# Changing a minibinder against cytokinin riboside 5'-monophosphate phosphoribohydrolase

The target is cytokinin riboside 5'-monophosphate phosphoribohydrolase from Rikenellaceae.

Target sequence: MIQKVTVYLGSAAGNSPEYADNAAELGRRLAQAGVEIIYGGASVGTMWTMASAAIEAGGKVTGVFPKNFKGKKESRDRRIEVRAQGLAEMVETPDLASRVAKMTELGQACIVLPGSWGTMHELFCWLLGRQLCEHSKPVFILNTDGYYDPLRELFATMASRGFMSETDAAIPCFCSTVGEIVEKVLNWE

Starting binder sequence: MELEKYRMKATGELVLLGAEIVERKHSTHVALKIFDDDGEYLYTEYVLKTLFEGFLKMHFTKV

The predicted pose of the binder on its target:
Amino acid sequence: MIQKVTVYLGSAAGNSPEYADNAAELGRRLAQAGVEIIYGGASVGTMWTMASAAIEAGGKVTGVFPKNFKGKKESRDRRIEVRAQGLAEMVETPDLASRVAKMTELGQACIVLPGSWGTMHELFCWLLGRQLCEHSKPVFILNTDGYYDPLRELFATMASRGFMSETDAAIPCFCSTVGEIVEKVLNWE
Amino acid sequence: MELEKYRMKATGELVLLGAEIVERKHSTHVALKIFDDDGEYLYTEYVLKTLFEGFLKMHFTKV
Repeated sequence: MIQKVTVYLGSAAGNSPEYADNAAELGRRLAQAGVEIIYGGASVGTMWTMASAAIEAGGKVTGVFPKNFKGKKESRDRRIEVRAQGLAEMVETPDLASRVAKMTELGQACIVLPGSWGTMHELFCWLLGRQLCEHSKPVFILNTDGYYDPLRELFATMASRGFMSETDAAIPCFCSTVGEIVEKVLNWE
Repeated sequence: MELEKYRMKATGELVLLGAEIVERKHSTHVALKIFDDDGEYLYTEYVLKTLFEGFLKMHFTKV
């Protein structure tokens, strides 16, 4: 049974409150089921909405945050990840690559909510580790309103054009609702 | 919507904040719209209403 789940999701909130609602529901349901949440450790966007909801529901939340996280300060949109406070545990890492590696190490599965380049970086690191048999941990993707339909199509294209196997293309499990993901996590053998 | 001047704690930068209540069937959010000090839109945070006061204090200081 899965006891620790890594969740990859955005430092942004998106263009509607729906993403925050899904993040809060996920955080609440995992906490209520006694599943520890591992996440990037930021106090902004859907990341914080999920973490806050989990903490409020009595769950354990562990953050993984890089030391001296300065790169985002110079980004065009001026959005930065702010280190969260009030978590059960915060694991500091020396850089972004080790942050991703640590999150893969700590979680027994990953759940991916809508996000951008950082979320994709994390997802692809997890998928590559699966493909290379470095781990066998499952991947669940929340496809809110078709947000990840283009990604699903890309994976199918990779397989159909011979760049990977059908087996590897089937590694990520695309789900439509938070409830579906939580059910799959709790029933995972 | 009225914009109020704040300072971002993380960067020290001045910003203008606008807030709007957004009702959903089973939740209420504050859409916190962030503008630079020239009034150009930057981004929006959707924060559950119950978390908004804490979120605002965590990240911003009123000027």

Every structure and binding effect described here is a computed prediction, not a measurement.

## 1. R24→A

In the starting design, our first baseline, binder loop residue R24 lies against target P17 and E18 and forms a salt bridge with target D21. What happens when R24→A trims it to a methyl group?

Result: The change is expected to help greatly, and this mutant becomes the baseline.

Binder A24 rests against target D21, which now also touches binder H26 and hydrogen-bonds to the backbone of binder K25 and H26. Besides the salt bridge, the binder gives up hydrogen bonds from S27 to target D21 and from Y46 to the target's N15 backbone, along with H29's contact with target P17. The smaller side chain probably lets the loop settle around D21, where backbone NH groups can serve the carboxylate better than a flexible arginine does.

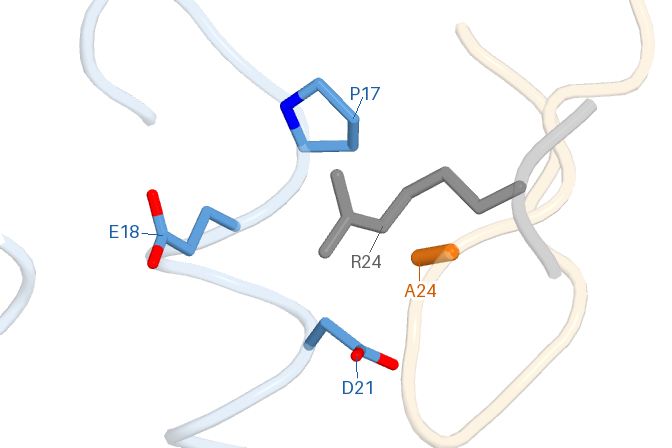
R24→A near target P17, E18 and D21, with the old side chain in gray, the new one in orange and target residues in blue. The close-ups each come from a single predicted structure, whose polar contacts are dashed; some don't hold up in repeat predictions, and the text doesn't count them.

## 2. V47→I and L51→Q

Binder V47, in the fourth strand, has no lasting contact with the target, while L51, in the binder's helix, leans on target S52. How does a mutant with both V47→I and L51→Q fare?

Result: Predicted binding is essentially unchanged, so the baseline stays.

I47 makes no stable contact either. Q51 keeps the contact with target S52 and adds a hydrogen bond to target E56. An amide suits this polar spot, but an exposed hydrogen bond competes with water, which may be why the pair gains nothing overall.

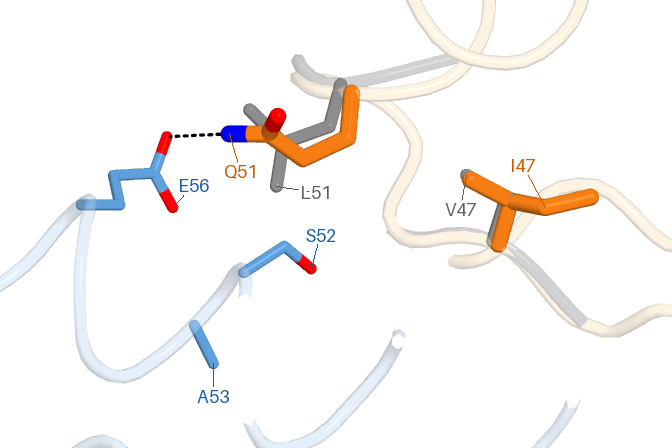
The mutant with L51→Q and V47→I, shown with target S52, A53 and E56.

## 3. T44→N and L51→Q

Binder T44, in the fourth strand, only grazes target A13 and R79, and binder L51 still rests on target S52. What does T44→N do together with L51→Q?

Result: Together they are expected to help, and both enter the baseline.

N44 hydrogen-bonds to the backbone of target G14, and Q51 again bonds to target E56 while touching S52. Binder Y43 loses a contact with target D77. Asparagine's amide plausibly reaches a backbone group that threonine cannot. Since L51→Q brings no gain alongside V47→I, it is tempting to credit N44, but neither change is tested alone and the benefit may need both.

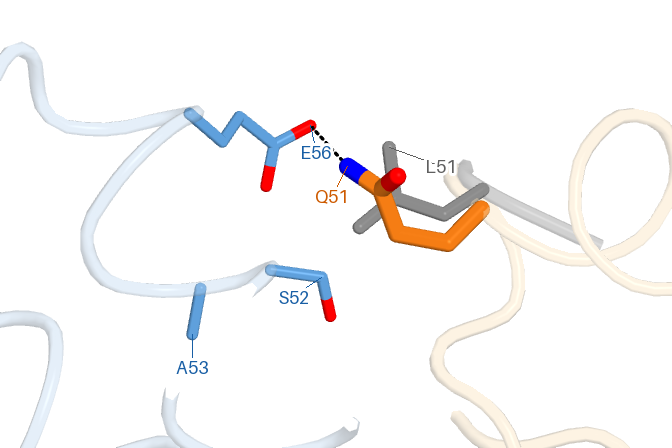
L51→Q beside target S52, A53 and E56.

## 4. A10→E

Binder A10 sits in a loop, in faint contact with target E74 and V82. Does the longer, acidic side chain of A10→E make a difference?

Result: Little effect is expected, and the baseline keeps A10.

E10 lies against target V82 but forms no salt bridge. Valine offers a carboxylate nothing to pair with, so the extra contact is probably worth little.

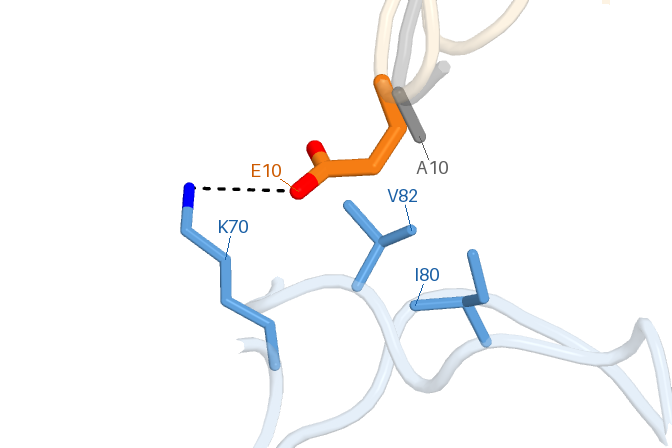
A10→E with target K70, I80 and V82.

## 5. G54→F

Binder G54 lies in the helix and makes no consistent contact with the target. What comes of adding an aromatic ring with G54→F?

Result: The mutant is predicted to bind about as well as the baseline and is not carried forward.

F54 meets target W48 and Q85. Target S43 also gains a contact with binder M58 and a hydrogen bond from binder H59. These additions look favorable, and the contacts do not explain why they bring no benefit.

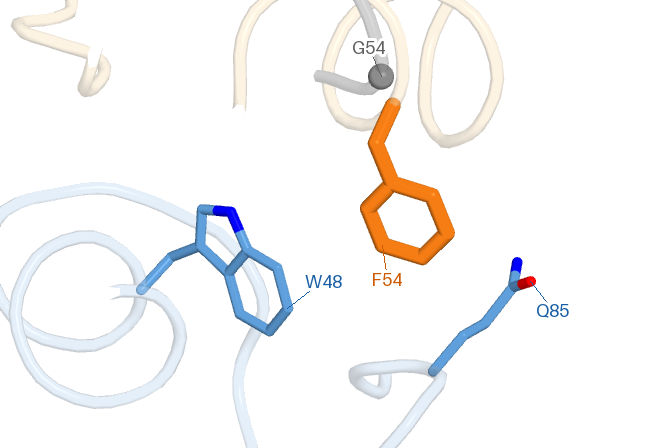
G54→F with target W48 and Q85.

## 6. H26→N

Binder loop residue H26 touches target D21 and E25, and its backbone hydrogen-bonds to D21. How does the loop respond to H26→N?

Result: The change is expected neither to help nor to hurt, so H26 remains.

N26 keeps the backbone bond and the contact with target D21, adds a side-chain hydrogen bond to it, and no longer touches target E25. The gain and loss may cancel, or the backbone bond, which either residue can supply, may be what matters here.

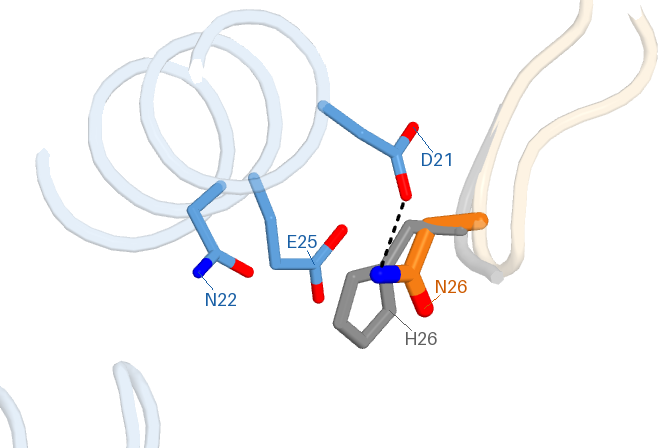
H26→N near target D21, N22 and E25.

## 7. Y46→M

In the fourth strand, binder Y46 lies against target S16 and P17, while its backbone hydrogen-bonds to target T49. What follows when Y46→M swaps the ring for a flexible chain?

Result: No real shift in binding is predicted, and the baseline retains Y46.

M46 touches target P17 and A20 and preserves the backbone bond to T49. Proline and alanine present a nonpolar surface that either side chain can apparently cover, so the ring seems dispensable.

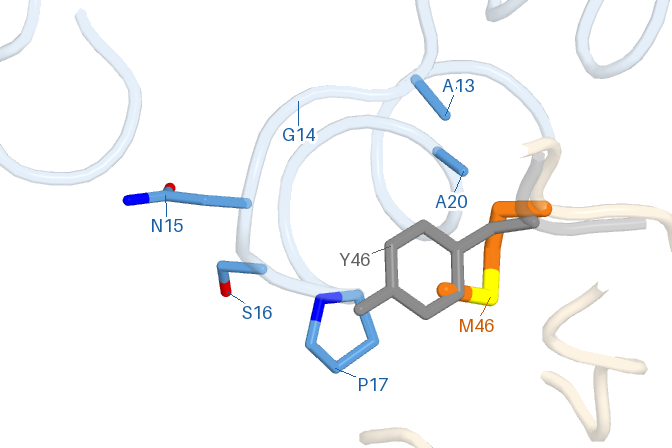
Y46→M with target A13, G14, N15, S16, P17 and A20.

## 8. Y43→R

Binder Y43, also in the fourth strand, rests against target R78 and R79. What is the effect of Y43→R?

Result: This change is expected to hurt badly, and it is dropped.

R43 still touches target R79, but it brings a positive charge close to that residue's own and loses the contact with R78. Tyrosine offers arginine a neutral, electron-rich face to lie on. Trading that for charge repulsion is the likely cause of the penalty.

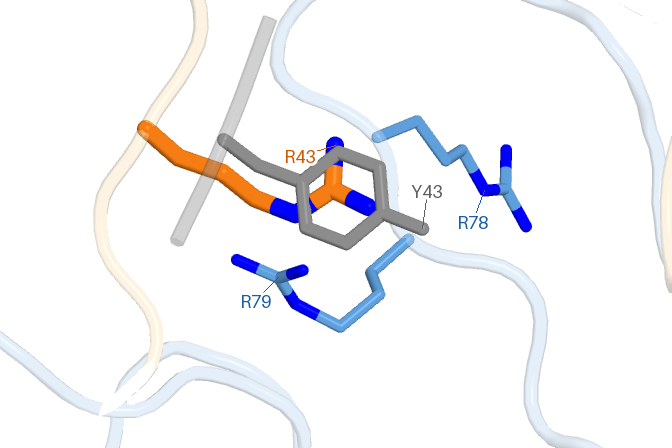
Y43→R beside target R78 and R79.

## 9. Y43→H and E45→Y

Binder Y43 contacts target R78 and R79, and E45, on the same binder strand, hydrogen-bonds to the backbone of target G45. How do Y43→H and E45→Y perform together?

Result: The pair is expected to hurt, so the baseline stands.

H43 touches target D77 and R79 and bonds to the D77 backbone, but leaves R78. Y45 lies against target V44 and G45 without glutamate's hydrogen bond. Binder L42 picks up target D77, while binder F55 and H59 pick up target V44. The new contacts may fail to repay the lost bond or the loss of tyrosine beside the arginines, and this mutant cannot tell us which.

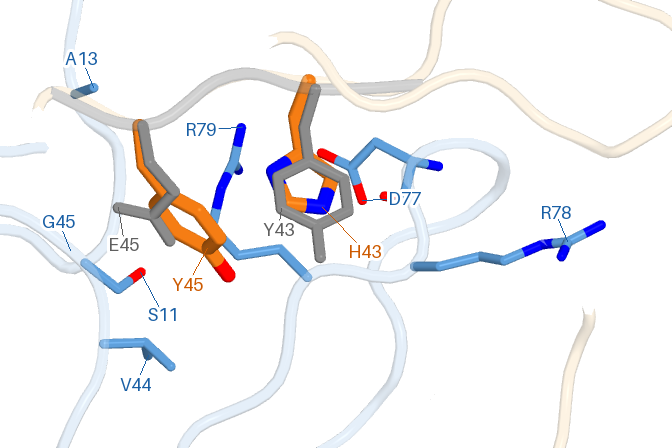
E45→Y and Y43→H with target S11, A13, V44, G45, D77, R78 and R79.

## 10. E13→D

Binder E13, in the second strand, forms a salt bridge with target R78 in the starting design, but in the baseline it merely brushes target S75. What does shortening it with E13→D do?

Result: The expected effect is negligible, and E13 stays.

D13 has no persistent contact with the target. With the salt bridge already gone, there is probably little left to lose.

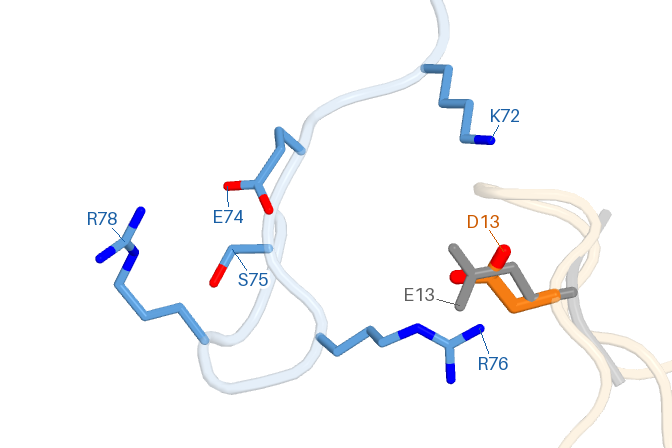
E13→D with target K72, E74, S75, R76 and R78.

## 11. H29→L

Binder H29, in the third strand, touches target A20 and D21 and hydrogen-bonds to D21. What happens when H29→L puts a nonpolar side chain there?

Result: Leucine is expected to help, and the mutant takes over as the baseline.

L29 nestles against target P17 and D21. The histidine's bond disappears, but binder S27 regains a hydrogen bond to D21. A plausible reading is that leucine fits the proline's nonpolar ring while the neighboring loop satisfies the aspartate.

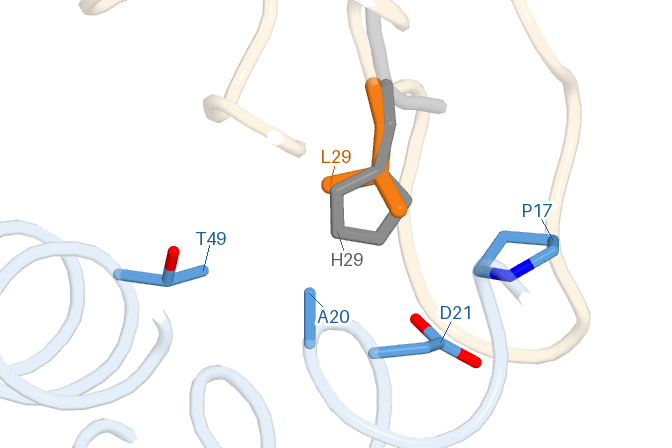
H29→L with target P17, A20, D21 and T49.

## 12. M8→A

Binder M8 belongs to the first strand and has no sustained contact with the target. Does M8→A matter?

Result: Predicted binding hardly moves, and the baseline keeps M8.

A8 also stays clear of the target, which suggests that the methionine contributes little to the interface.

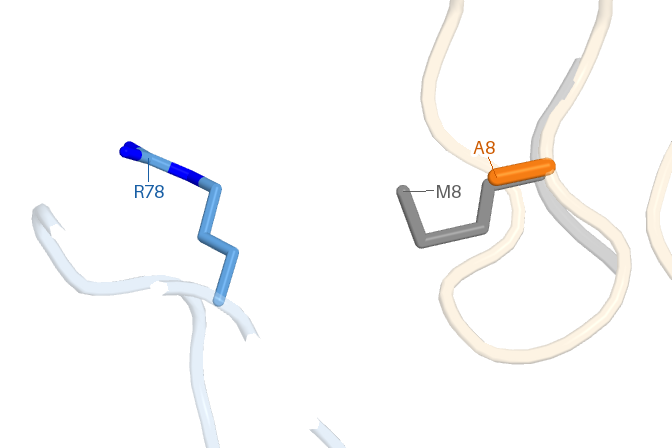
M8→A shown with target R78.

## 13. M8→F and L29→I

Binder M8 stands apart from the target, whereas binder L29 touches target P17 and D21. What do M8→F and L29→I do in combination?

Result: The combination is expected to hurt, and neither change is kept.

F8 makes only glancing contact with target I80. I29 touches target P17, A20 and D21, and binder Y46 gains a contact with target N15. These contacts show no obvious fault. Isoleucine branches closer to the backbone and may fit less comfortably than leucine, or the bulky F8 may disturb its surroundings; the two effects are not separated.

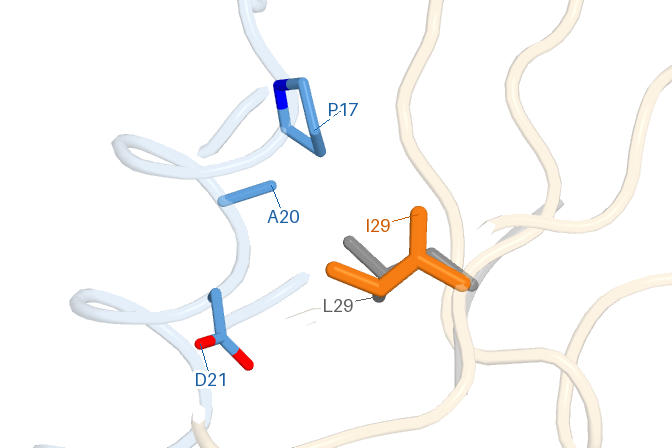
L29→I near target P17, A20 and D21.

## 14. F55→M

In the binder's helix, F55 lies against target W48. How does F55→M affect the interface?

Result: Methionine is expected to hurt, so F55 is retained.

M55 has no dependable contact with the target, although binder M58 gains one with target S43. The broad face of tryptophan probably favors a rigid aromatic partner, and methionine seems unable to fill that role from this position.

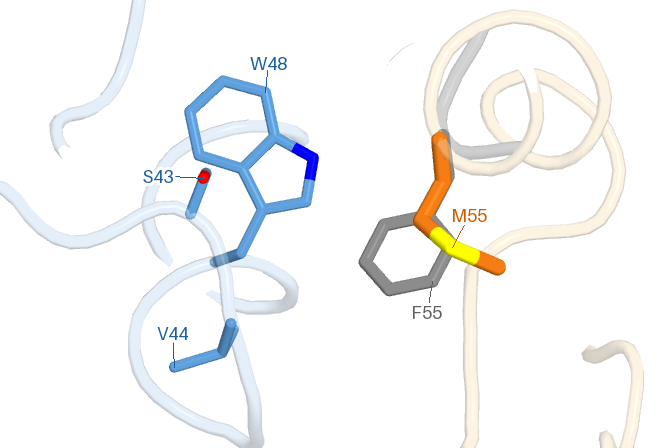
F55→M with target S43, V44 and W48.

## 15. L48→Y

Binder L48, in the fourth strand, sits against target A24 and A53, both in helices. What does the larger side chain of L48→Y bring?

Result: The mutant is expected to hurt binding severely and does not replace the baseline.

Y48 still touches both target alanines and extends to target E56. However, the hydrogen bonds from binder S27 to target R28 and from binder Q51 to target E56 are lost. The space over the alanines appears to be sized for leucine, and tyrosine probably crowds the neighboring polar pairs apart.

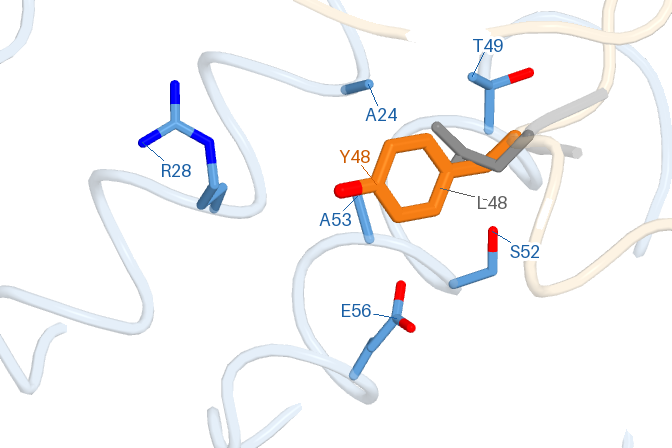
L48→Y with target A24, R28, T49, S52, A53 and E56.

## The best design

The best design is mutant 11, which carries R24→A, H29→L, T44→N and L51→Q. It is predicted to bind far better than the starting design, and its interface is modelled with confidence.

Final binder sequence: MELEKYRMKATGELVLLGAEIVEAKHSTLVALKIFDDDGEYLYNEYVLKTQFEGFLKMHFTKV

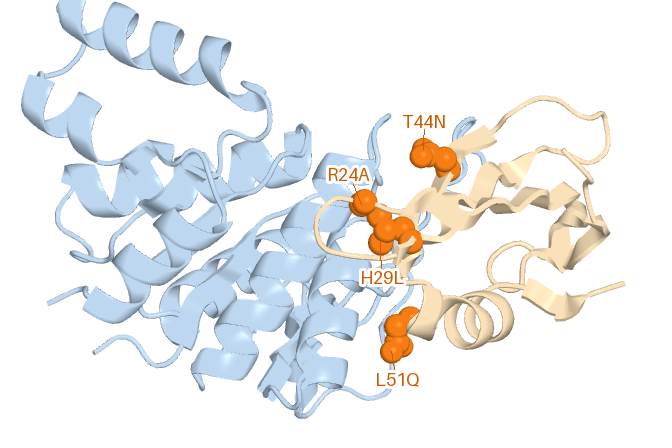
The whole final complex, with the target in pale blue, the binder in pale orange and side chains that differ from the start as orange spheres.

## What the target wants from a binder

Around target D21, the predictions favor a loop that offers backbone hydrogen bonds from binder positions 25 to 27, with S27 also bonding to target D21 and R28. They prefer small alanine to arginine at binder position 24, even at the cost of a salt bridge, and accept histidine or asparagine at 26.

The target's nonpolar patches favor well-matched side chains. At P17, that means leucine at binder position 29 and tyrosine or methionine at 46. Target A24 and A53 suit leucine at binder position 48, and target W48 suits phenylalanine at 55, with binder M58 alongside.

Among the polar contacts, binder N44 and Q51 are favored as a pair, reaching the target's G14 backbone and E56. The best model also keeps binder E45 bonded to the target's G45 backbone, T50 to target E56 and H59 to target S43, with neutral, aromatic Y43 against target R79.

The predictions argue most strongly against arginine at binder position 43 and tyrosine's bulk at 48, and also against methionine at 55. The pairs Y43→H with E45→Y and M8→F with L29→I are disfavored too. Added contacts at binder positions 10 and 54 bring no expected gain, so a new contact is not in itself a reason to keep a change.